A minibinder for an alphaproteobacterial gene transfer agent family protein

The starting design is a 90-residue, three-helix minibinder set against a largely helical gene transfer agent family protein from Alphaproteobacteria.

Starting design: QPLENSPGYIRQVFYQLDADDPVSLERNARELVRLAKARLGIPPEPATDRRMTERLIRATILFASWFANVMKAVRKAARKALGESPDDDQ

Target: MLLGDIIAHLDDEAVAAEALVQLDDLVLLGRVRDASSQAGVAPGAFAARAVRLFSDGAADEDWITMLGIMGQSAEPGLACLRRMVEFALRPPERSQTCEHGH

Predicted starting complex, target first:
Amino acid sequence: MLLGDIIAHLDDEAVAAEALVQLDDLVLLGRVRDASSQAGVAPGAFAARAVRLFSDGAADEDWITMLGIMGQSAEPGLACLRRMVEFALRPPERSQTCEHGH
Amino acid sequence: QPLENSPGYIRQVFYQLDADDPVSLERNARELVRLAKARLGIPPEPATDRRMTERLIRATILFASWFANVMKAVRKAARKALGESPDDDQ
């Protein structure tokens, strides 16, 4: 199964929830639970959105940085997922483009 | 070469990582490392740099395998959560 196919099917909340559990990071899980509750979505849906937003919006430079993170980690998949989720937990700064109008 | 410099090309190589095809997976992992070095302006490396390149290739393989294993774990957990406890047969 191609990575692109896996990402395209991450709209399944159960898949994304299992990925979060495999992080085994209780502080991060608590932050995801709080943020997803504020957004009115399940934690798995929050995580799936975080992965898709990174995958769709990341520049080639961001993917190169991801490769560097993978090379420095004993568990590259978890390290990458953690980074994507942590980025999504930051306050929404996307209004920097001004076109969103929020 | 112009194609590989196109925006999104590196993402497309990531999307082609396939844990079920080890030969293709290693080839694409090597391509990702080569593309990263080219974009960073890092010249082709002497033999001592080969260890870092092989480490990055292995990390890419583990990354793709981890995502594939997440899908397998979800399917296994879903079968268990459905728990063979339906009402009775009709």
């Amino acid at each position: 199964m191609l990575l692109g196919d896996i990402i395209a099917h991450l709209d399944d909340e159960a898949v994304a929830a299992e990925a979060l559990v495999q992080l085994d990071d209780l502080v991060l899980l608590g932050r995801v639970r709080d943020a997803s509750s504020q957004a009115g979505v399940a934690p798995g849906a929050f995580a799936a959105r975080a992965v898709r937003l990174f995958s769709d919006g990341a520049a080639d430079e961001d993917w190169i940085t991801m490769l560097g993170i993978m090379g420095q980690s004993a568990e590259p998949g978890l390290a990458c997922l953690r980074r994507m989720v942590e980025f999504a937990l930051r306050p929404p700064e996307r209004s920097q483009t001004c076109e969103h109008g929020h | 070469q112009p194609l590989e410099n196109s925006p999104g090309y590196i993402r497309q190589v990531f999307y082609q990582l396939d844990a079920d095809d080890p030969v293709s997976l290693e080839r694409n992992a090597r391509e990702l490392v080569r593309l990263a070095k080219a974009r960073l302006g890092i010249p082709p490396e002497p033999a001592t740099d080969r260890r870092m390149t092989e480490r990055l290739i292995r990390a890419t393989i583990l990354f793709a395998s981890w995502f594939a294993n997440v899908m397998k774990a979800v399917r296994k957990a879903a079968r268990k959560a459905l728990g063979e406890s339906p009402d009775d047969d009709q």

The binder's first two helices lie against the target helix bearing Asp60, Trp63 and Ile64, and the loop between them follows the target's N-terminus. The third helix reaches from target Met70 and Pro76 across to Val15 and Glu18. All structures and effects on binding here are computed, based on a prediction model's assessment of the interface, and none is measured.

Each step alters binder residues in the parent, the best design so far, and is compared with it.

Step 1. Leu56 grazes target Leu67 and Gly71, while Thr60 rests on target Met70. What follows from glutamine in place of Leu56 and leucine in place of Thr60? Result: Predicted affinity falls, and the parent stays. Leu60 reaches target Leu67 as well as Met70, and Gln56 remains marginal. Among other shifts, binder Phe14 leaves target Met70 and binder Arg55 loses its hydrogen bond to target Gly71. The pair may disturb neighbouring packing, though neither substitution can be blamed alone.

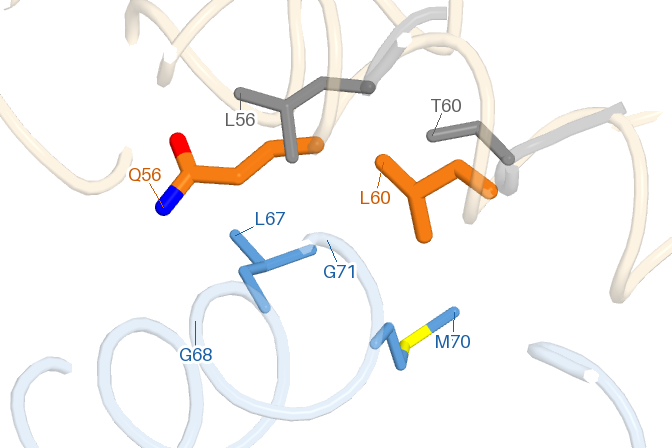
Leucine in place of Thr60 and glutamine in place of Leu56, with old side chains gray, new ones orange, and target Leu67, Gly68, Met70 and Gly71 blue. These views use one predicted model apiece and draw its polar contacts as dashes; the text follows the consensus of the predictions, so the two can differ.

Step 2. Arg11 lies against target Trp63 and hydrogen-bonds to the backbone of target Asp56. Asp18 bonds to the backbone of target Met1 and touches Leu2. How does the design fare with methionine in place of Arg11 and threonine in place of Asp18? Result: It is predicted to bind far worse and is set aside. No reliable binding arrangement emerges. Losing polar links to the target backbone is a plausible cause, but the two effects cannot be separated.

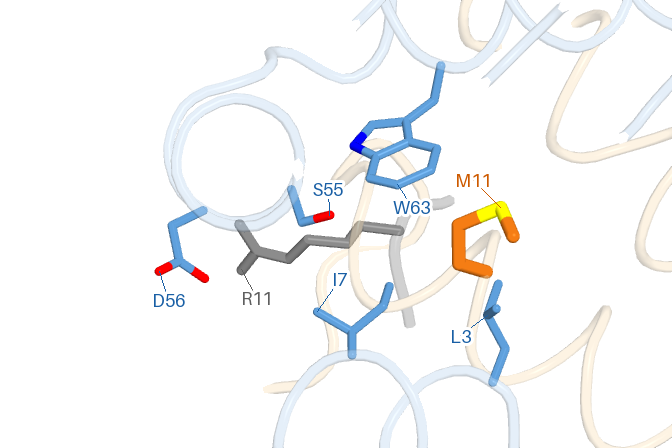
Methionine in place of Arg11, overlaid on the parent's pose near target Ser55, Asp56 and Trp63.

Step 3. Leu32, in the second helix, only brushes target Leu67. What does glutamate in place of Leu32 do? Result: Predicted affinity falls steeply, so leucine stays. The binder can no longer be placed with confidence. So light a contact hardly explains this, but a charge in hydrophobic surroundings may upset the interface or the binder's own fold.

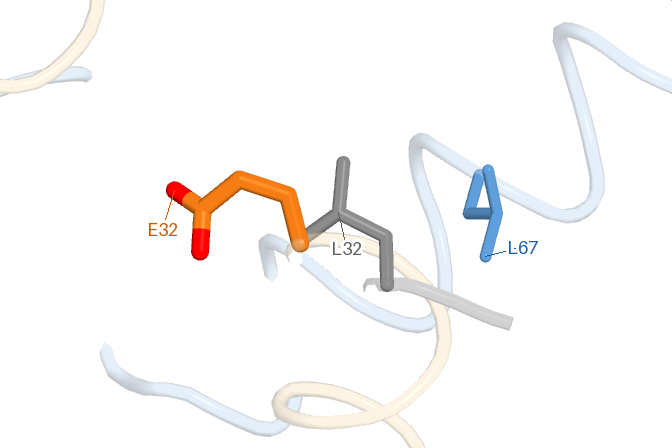
Glutamate in place of Leu32, superimposed on the parent's pose beside target Leu67.

Step 4. Gln1 has no lasting contact with the target, and Arg11 meets target Asp56 and Trp63. What comes of asparagine in place of Gln1 and lysine in place of Arg11? Result: The pair is expected to enhance affinity, and this variant becomes the parent. Lys11 still lies on Trp63 but bonds to the backbone of target Ser55, as binder Tyr15 ceases to. Binder Trp66 also loses its hydrogen bond to target Gln22. These contacts do not clearly explain the gain.

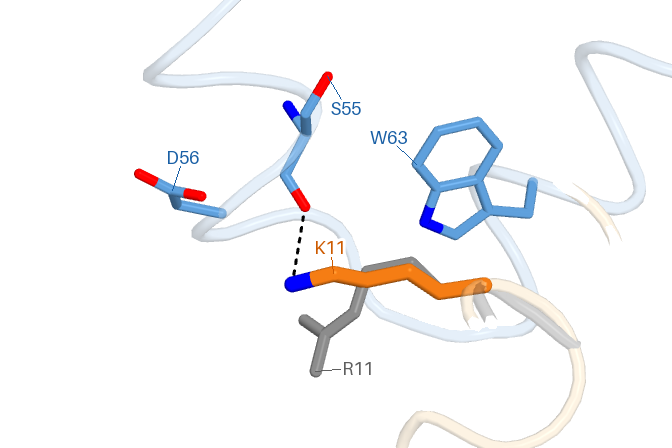
Lysine in place of Arg11, with target Ser55, Asp56 and Trp63.

Step 5. Phe63, in the third helix, sits among target Leu3, Met70, Pro76 and Cys80. What is the effect of aspartate in place of Phe63? Result: Predicted affinity rises sharply, and the substitution is carried forward. Asp63 keeps contact with Leu3 and Pro76 and hydrogen-bonds to the backbone of target Gly77. Elsewhere, binder Phe14 reaches target Met66 and Leu67, and binder Ala19 pairs its backbone with that of target Met1, although binder Phe67 and Met71 lose some packing. A small carboxylate probably suits the backbone amide here, and removing the ring may let the binder settle more favorably.

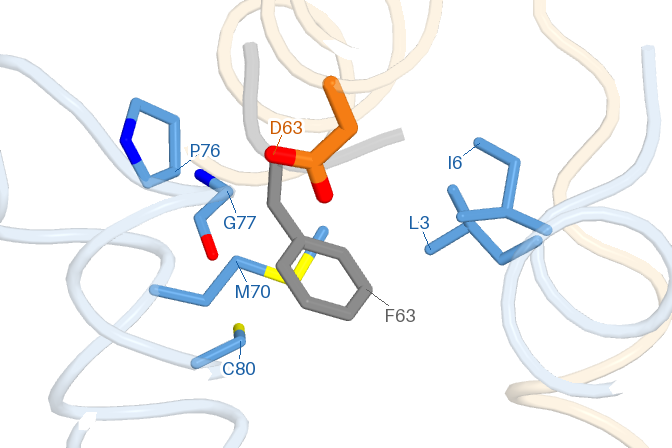
Aspartate in place of Phe63, with target Leu3, Met70, Pro76, Gly77 and Cys80.

Step 6. Farther along that helix, Val74 touches target Val15 and Glu18. How does lysine in place of Val74 compare? Result: Predicted affinity is about the same, and valine is kept. Lysine retains both contacts and adds target Ala14, but forms no salt bridge with Glu18. This edge of the interface seems to accept either side chain.

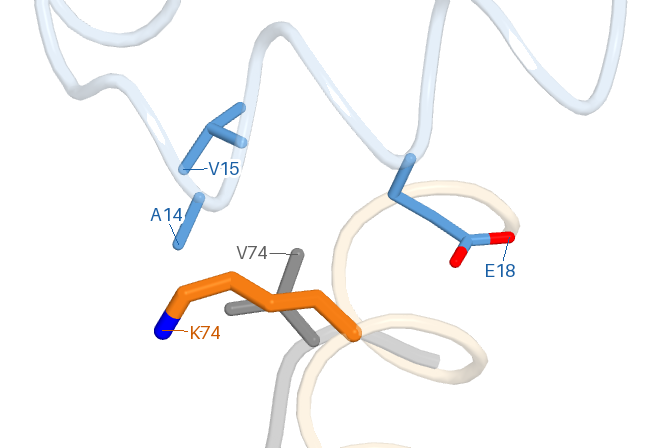
Lysine in place of Val74, beside target Ala14, Val15 and Glu18.

Step 7. Phe67, also in the third helix, contacts target Met1, Ile6, His9 and Val15. What happens with glutamine in place of Phe67? Result: The modelled interaction gets much weaker, and the parent stands. Of those partners, glutamine keeps only Ile6, and the backbone bond from binder Ala19 to target Met1 disappears. A flexible amide probably cannot cover this mostly nonpolar patch as the ring does.

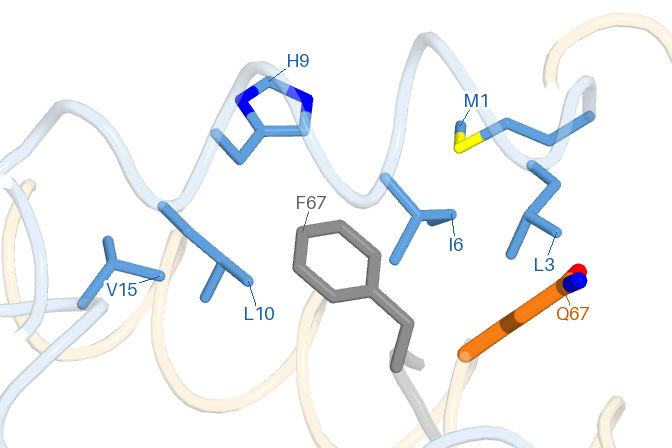
Glutamine in place of Phe67, with target Met1, Ile6, His9 and Val15.

Step 8. Lys11 bonds to the backbone of target Ser55 and leans on Trp63. What does arginine in place of Lys11 do in the present parent? Result: The predicted effect is neutral, so lysine remains. Arginine makes the same contacts, suggesting that either long, positive side chain serves. This also cautions against crediting lysine alone for step 4.

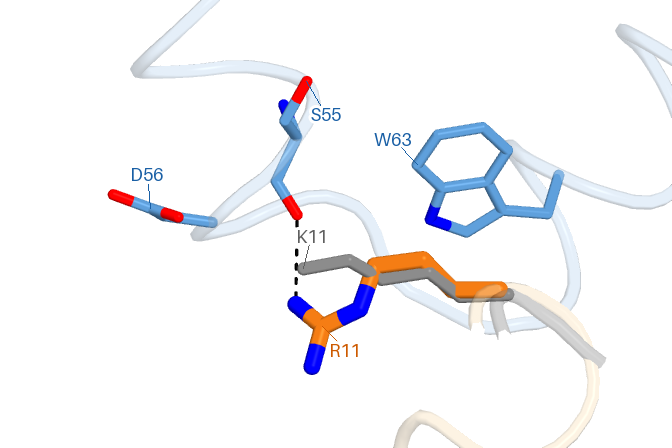
Arginine in place of Lys11, with target Ser55, Asp56 and Trp63.

Step 9. Asp20, in the loop, hydrogen-bonds to the backbone of target Met1, while Val70 rests against target Glu18 and Ala19. What about leucine in place of Asp20 and asparagine in place of Val70? Result: Together they are expected to reduce affinity greatly, and neither is kept. The binder's placement becomes uncertain. Leucine cannot make a side-chain hydrogen bond and asparagine is less suited to nonpolar packing, so either could be responsible.

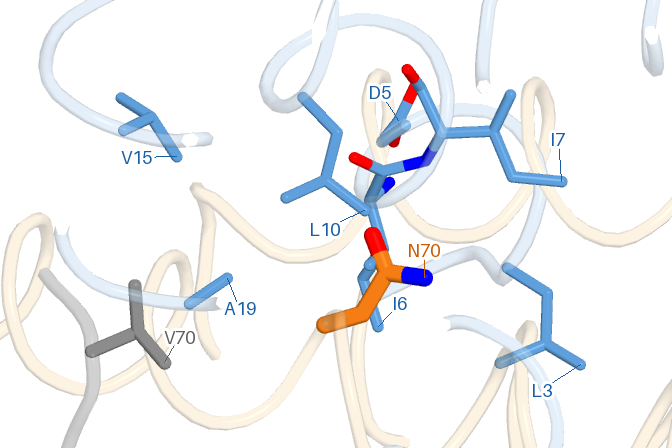
Asparagine in place of Val70, laid over the parent's pose near target Ile6, Val15 and Ala19.

Step 10. Asp18 engages target Met1 and Leu2. Arg39, in the second helix, forms a salt bridge with target Asp60 and touches Ile64. What follows from alanine in place of Asp18 and tyrosine in place of Arg39? Result: The predicted effect is strongly negative, leaving the parent unchanged. There is no dependable model of the complex. The new side chains can supply neither the loop's hydrogen bond nor the salt bridge, and either loss may matter.

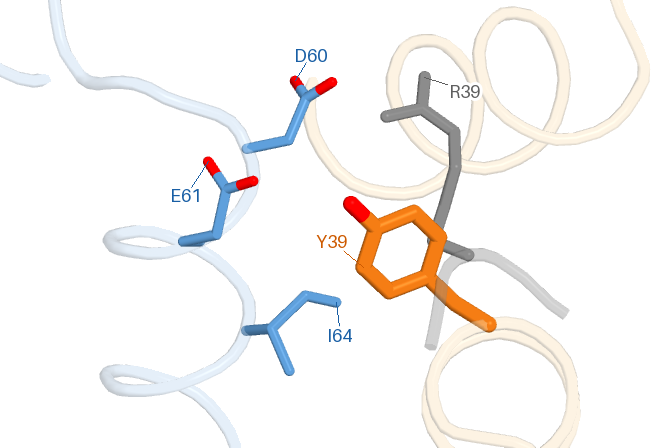
Tyrosine in place of Arg39, with target Asp60, Glu61 and Ile64.

Step 11. Tyr15, in the first helix, lies against target Gly4, Ile7 and Trp63 and shares a backbone hydrogen bond with Gly4. How does valine in place of Tyr15 fare? Result: Predicted affinity holds roughly steady, and tyrosine stays. Valine keeps the bond and packing with Gly4 but does not reach Ile7 or Trp63. The ring's extra contacts apparently add little.

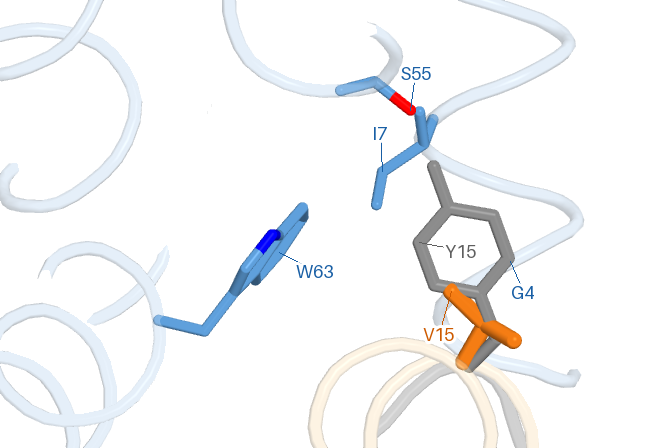
Valine in place of Tyr15, with target Gly4, Ile7, Ser55 and Trp63.

Step 12. Lys11 meets target Ser55 and Trp63, close to where Tyr15 meets target Gly4, Ile7 and Trp63. What comes of arginine in place of Lys11 with leucine in place of Tyr15? Result: The variant is predicted to bind about as well as the parent, which is retained. Leu15 keeps only the Gly4 contacts, while Arg11 adds a hydrogen bond to the Ser55 side chain and a salt bridge with target Asp56. Given steps 8 and 11, tolerance at both positions is the simplest reading.

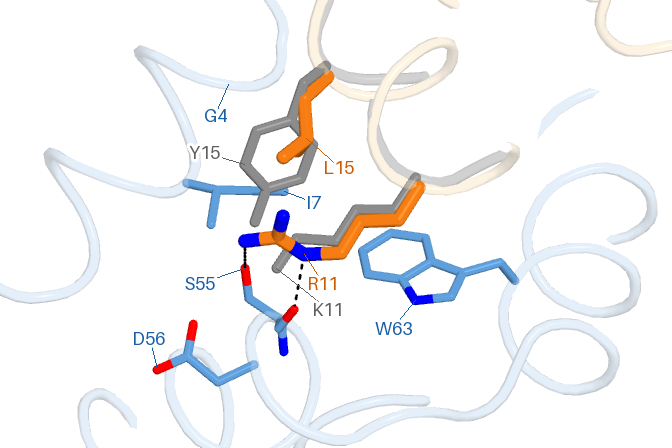
Leucine in place of Tyr15 and arginine in place of Lys11, with target Gly4, Ser55, Asp56 and Trp63.

Step 13. Asp18 bonds to the backbone of target Met1 and sits against Leu2. What does leucine in place of Asp18 do by itself? Result: Predicted affinity falls a long way, so aspartate is retained. No trustworthy placement is found. The carboxylate probably helps secure the target's N-terminus, which leucine cannot do in the same way. Its loss might also account for steps 2 and 10, though the accompanying substitutions are not cleared.

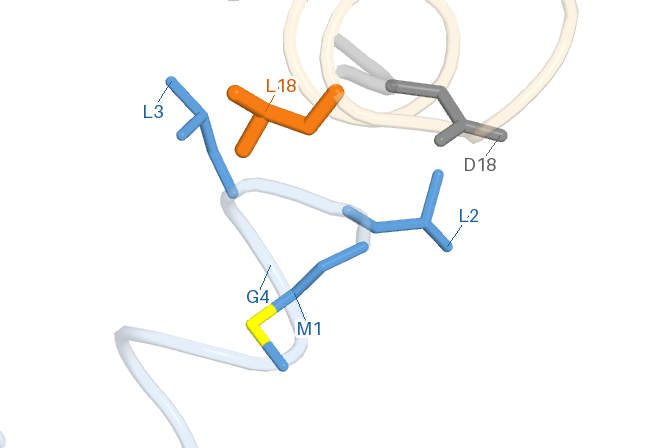
Leucine in place of Asp18, overlaid on the parent's pose beside target Met1, Leu2, Leu3 and Gly4.

Step 14. Tyr15 touches target Gly4, Ile7 and Trp63, and Trp66, in the third helix, covers target Ala19, Gly77 and Leu78. What happens with glutamine in place of both Tyr15 and Trp66? Result: The modelled interaction gets far weaker, and the pair is dropped. Gln15 holds only Gly4. Gln66 touches target Glu75 and bonds to the backbone of Gly77 and Leu78, but gives up the ring's packing. Since position 15 accepts smaller residues, losing tryptophan is the likelier cause, although a polar residue at 15 is not tested alone.

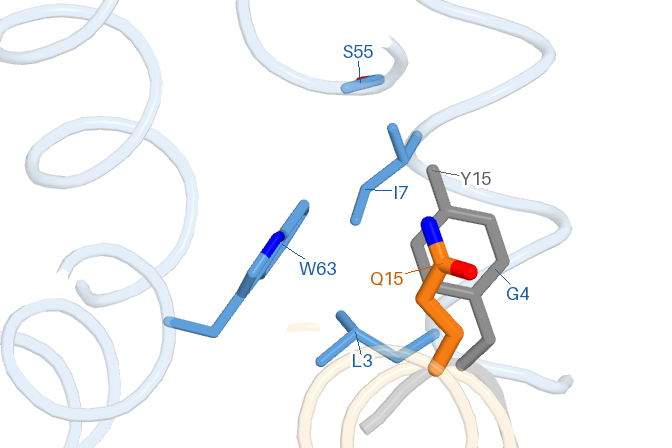
Glutamine in place of Tyr15, with target Leu3, Gly4, Ile7 and Trp63.

Step 15. Binder Ala19 pairs its backbone with that of target Met1, and Tyr15 contacts target Gly4, Ile7 and Trp63. What is the effect of histidine in place of Tyr15 and tyrosine in place of Ala19? Result: The variant is predicted to bind worse and is not adopted. His15 preserves the old contacts, whereas Tyr19 presses on Met1 without the backbone bond, and binder Thr60 and Phe67 lose some packing. Bulk in the loop may be the cause, but histidine could contribute.

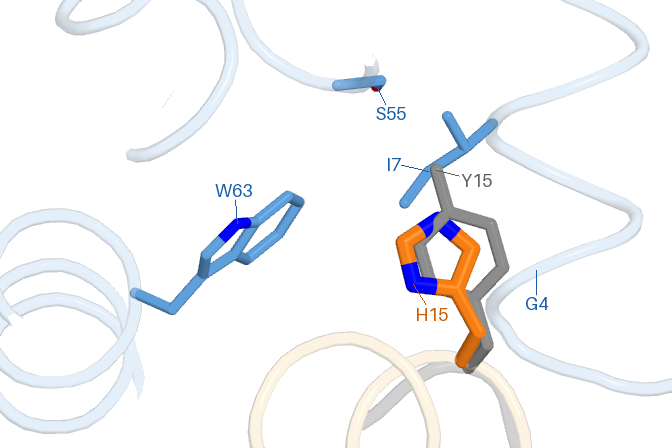
Histidine in place of Tyr15, with target Gly4, Ile7, Ser55 and Trp63.

Step 16. In this parent, Thr60 rests on target Leu3. How does glycine in place of Thr60 compare? Result: The predicted effect is negative, and threonine stays. Gly60 makes no persistent contact, and the bond between binder Ala19 and target Met1 is lost. Removing the side chain probably leaves a gap and may loosen the third helix.

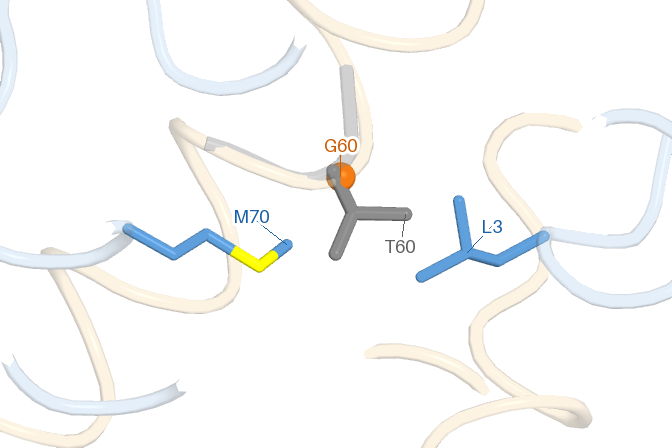
Glycine in place of Thr60, with target Leu3 and Met70.

The best design is the one from step 5, which is predicted to bind far better than the start. It carries asparagine in place of Gln1, lysine in place of Arg11 and aspartate in place of Phe63.

Final design: NPLENSPGYIKQVFYQLDADDPVSLERNARELVRLAKARLGIPPEPATDRRMTERLIRATILDASWFANVMKAVRKAARKALGESPDDDQ

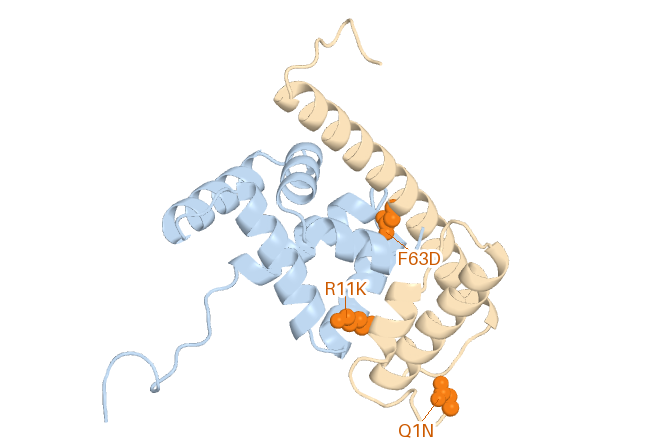
The whole final complex, with the target pale blue, the binder pale orange and side chains that differ from the start as orange spheres.

Against this target, the predictions favor small polar groups that meet its backbone, with hydrophobic packing nearby. The clearest cases are binder Asp63 at target Gly77, binder Asp18 at target Met1, and the ring of binder Phe67 over target Met1, Ile6, His9 and Val15. They also favor leucine over glutamate at binder position 32, and threonine over glycine at 60. Support for keeping binder Trp66, Ala19, Asp20, Val70 and Arg39 is less direct, because each changes only alongside another residue.

There is more freedom at binder position 11 (lysine or arginine), 15 (tyrosine, valine or leucine) and 74 (valine or lysine). The predictions argue against removing the carboxylate at 18, putting a polar side chain at 67 or an acid at 32, and filling position 63 with phenylalanine where aspartate can reach the target's backbone.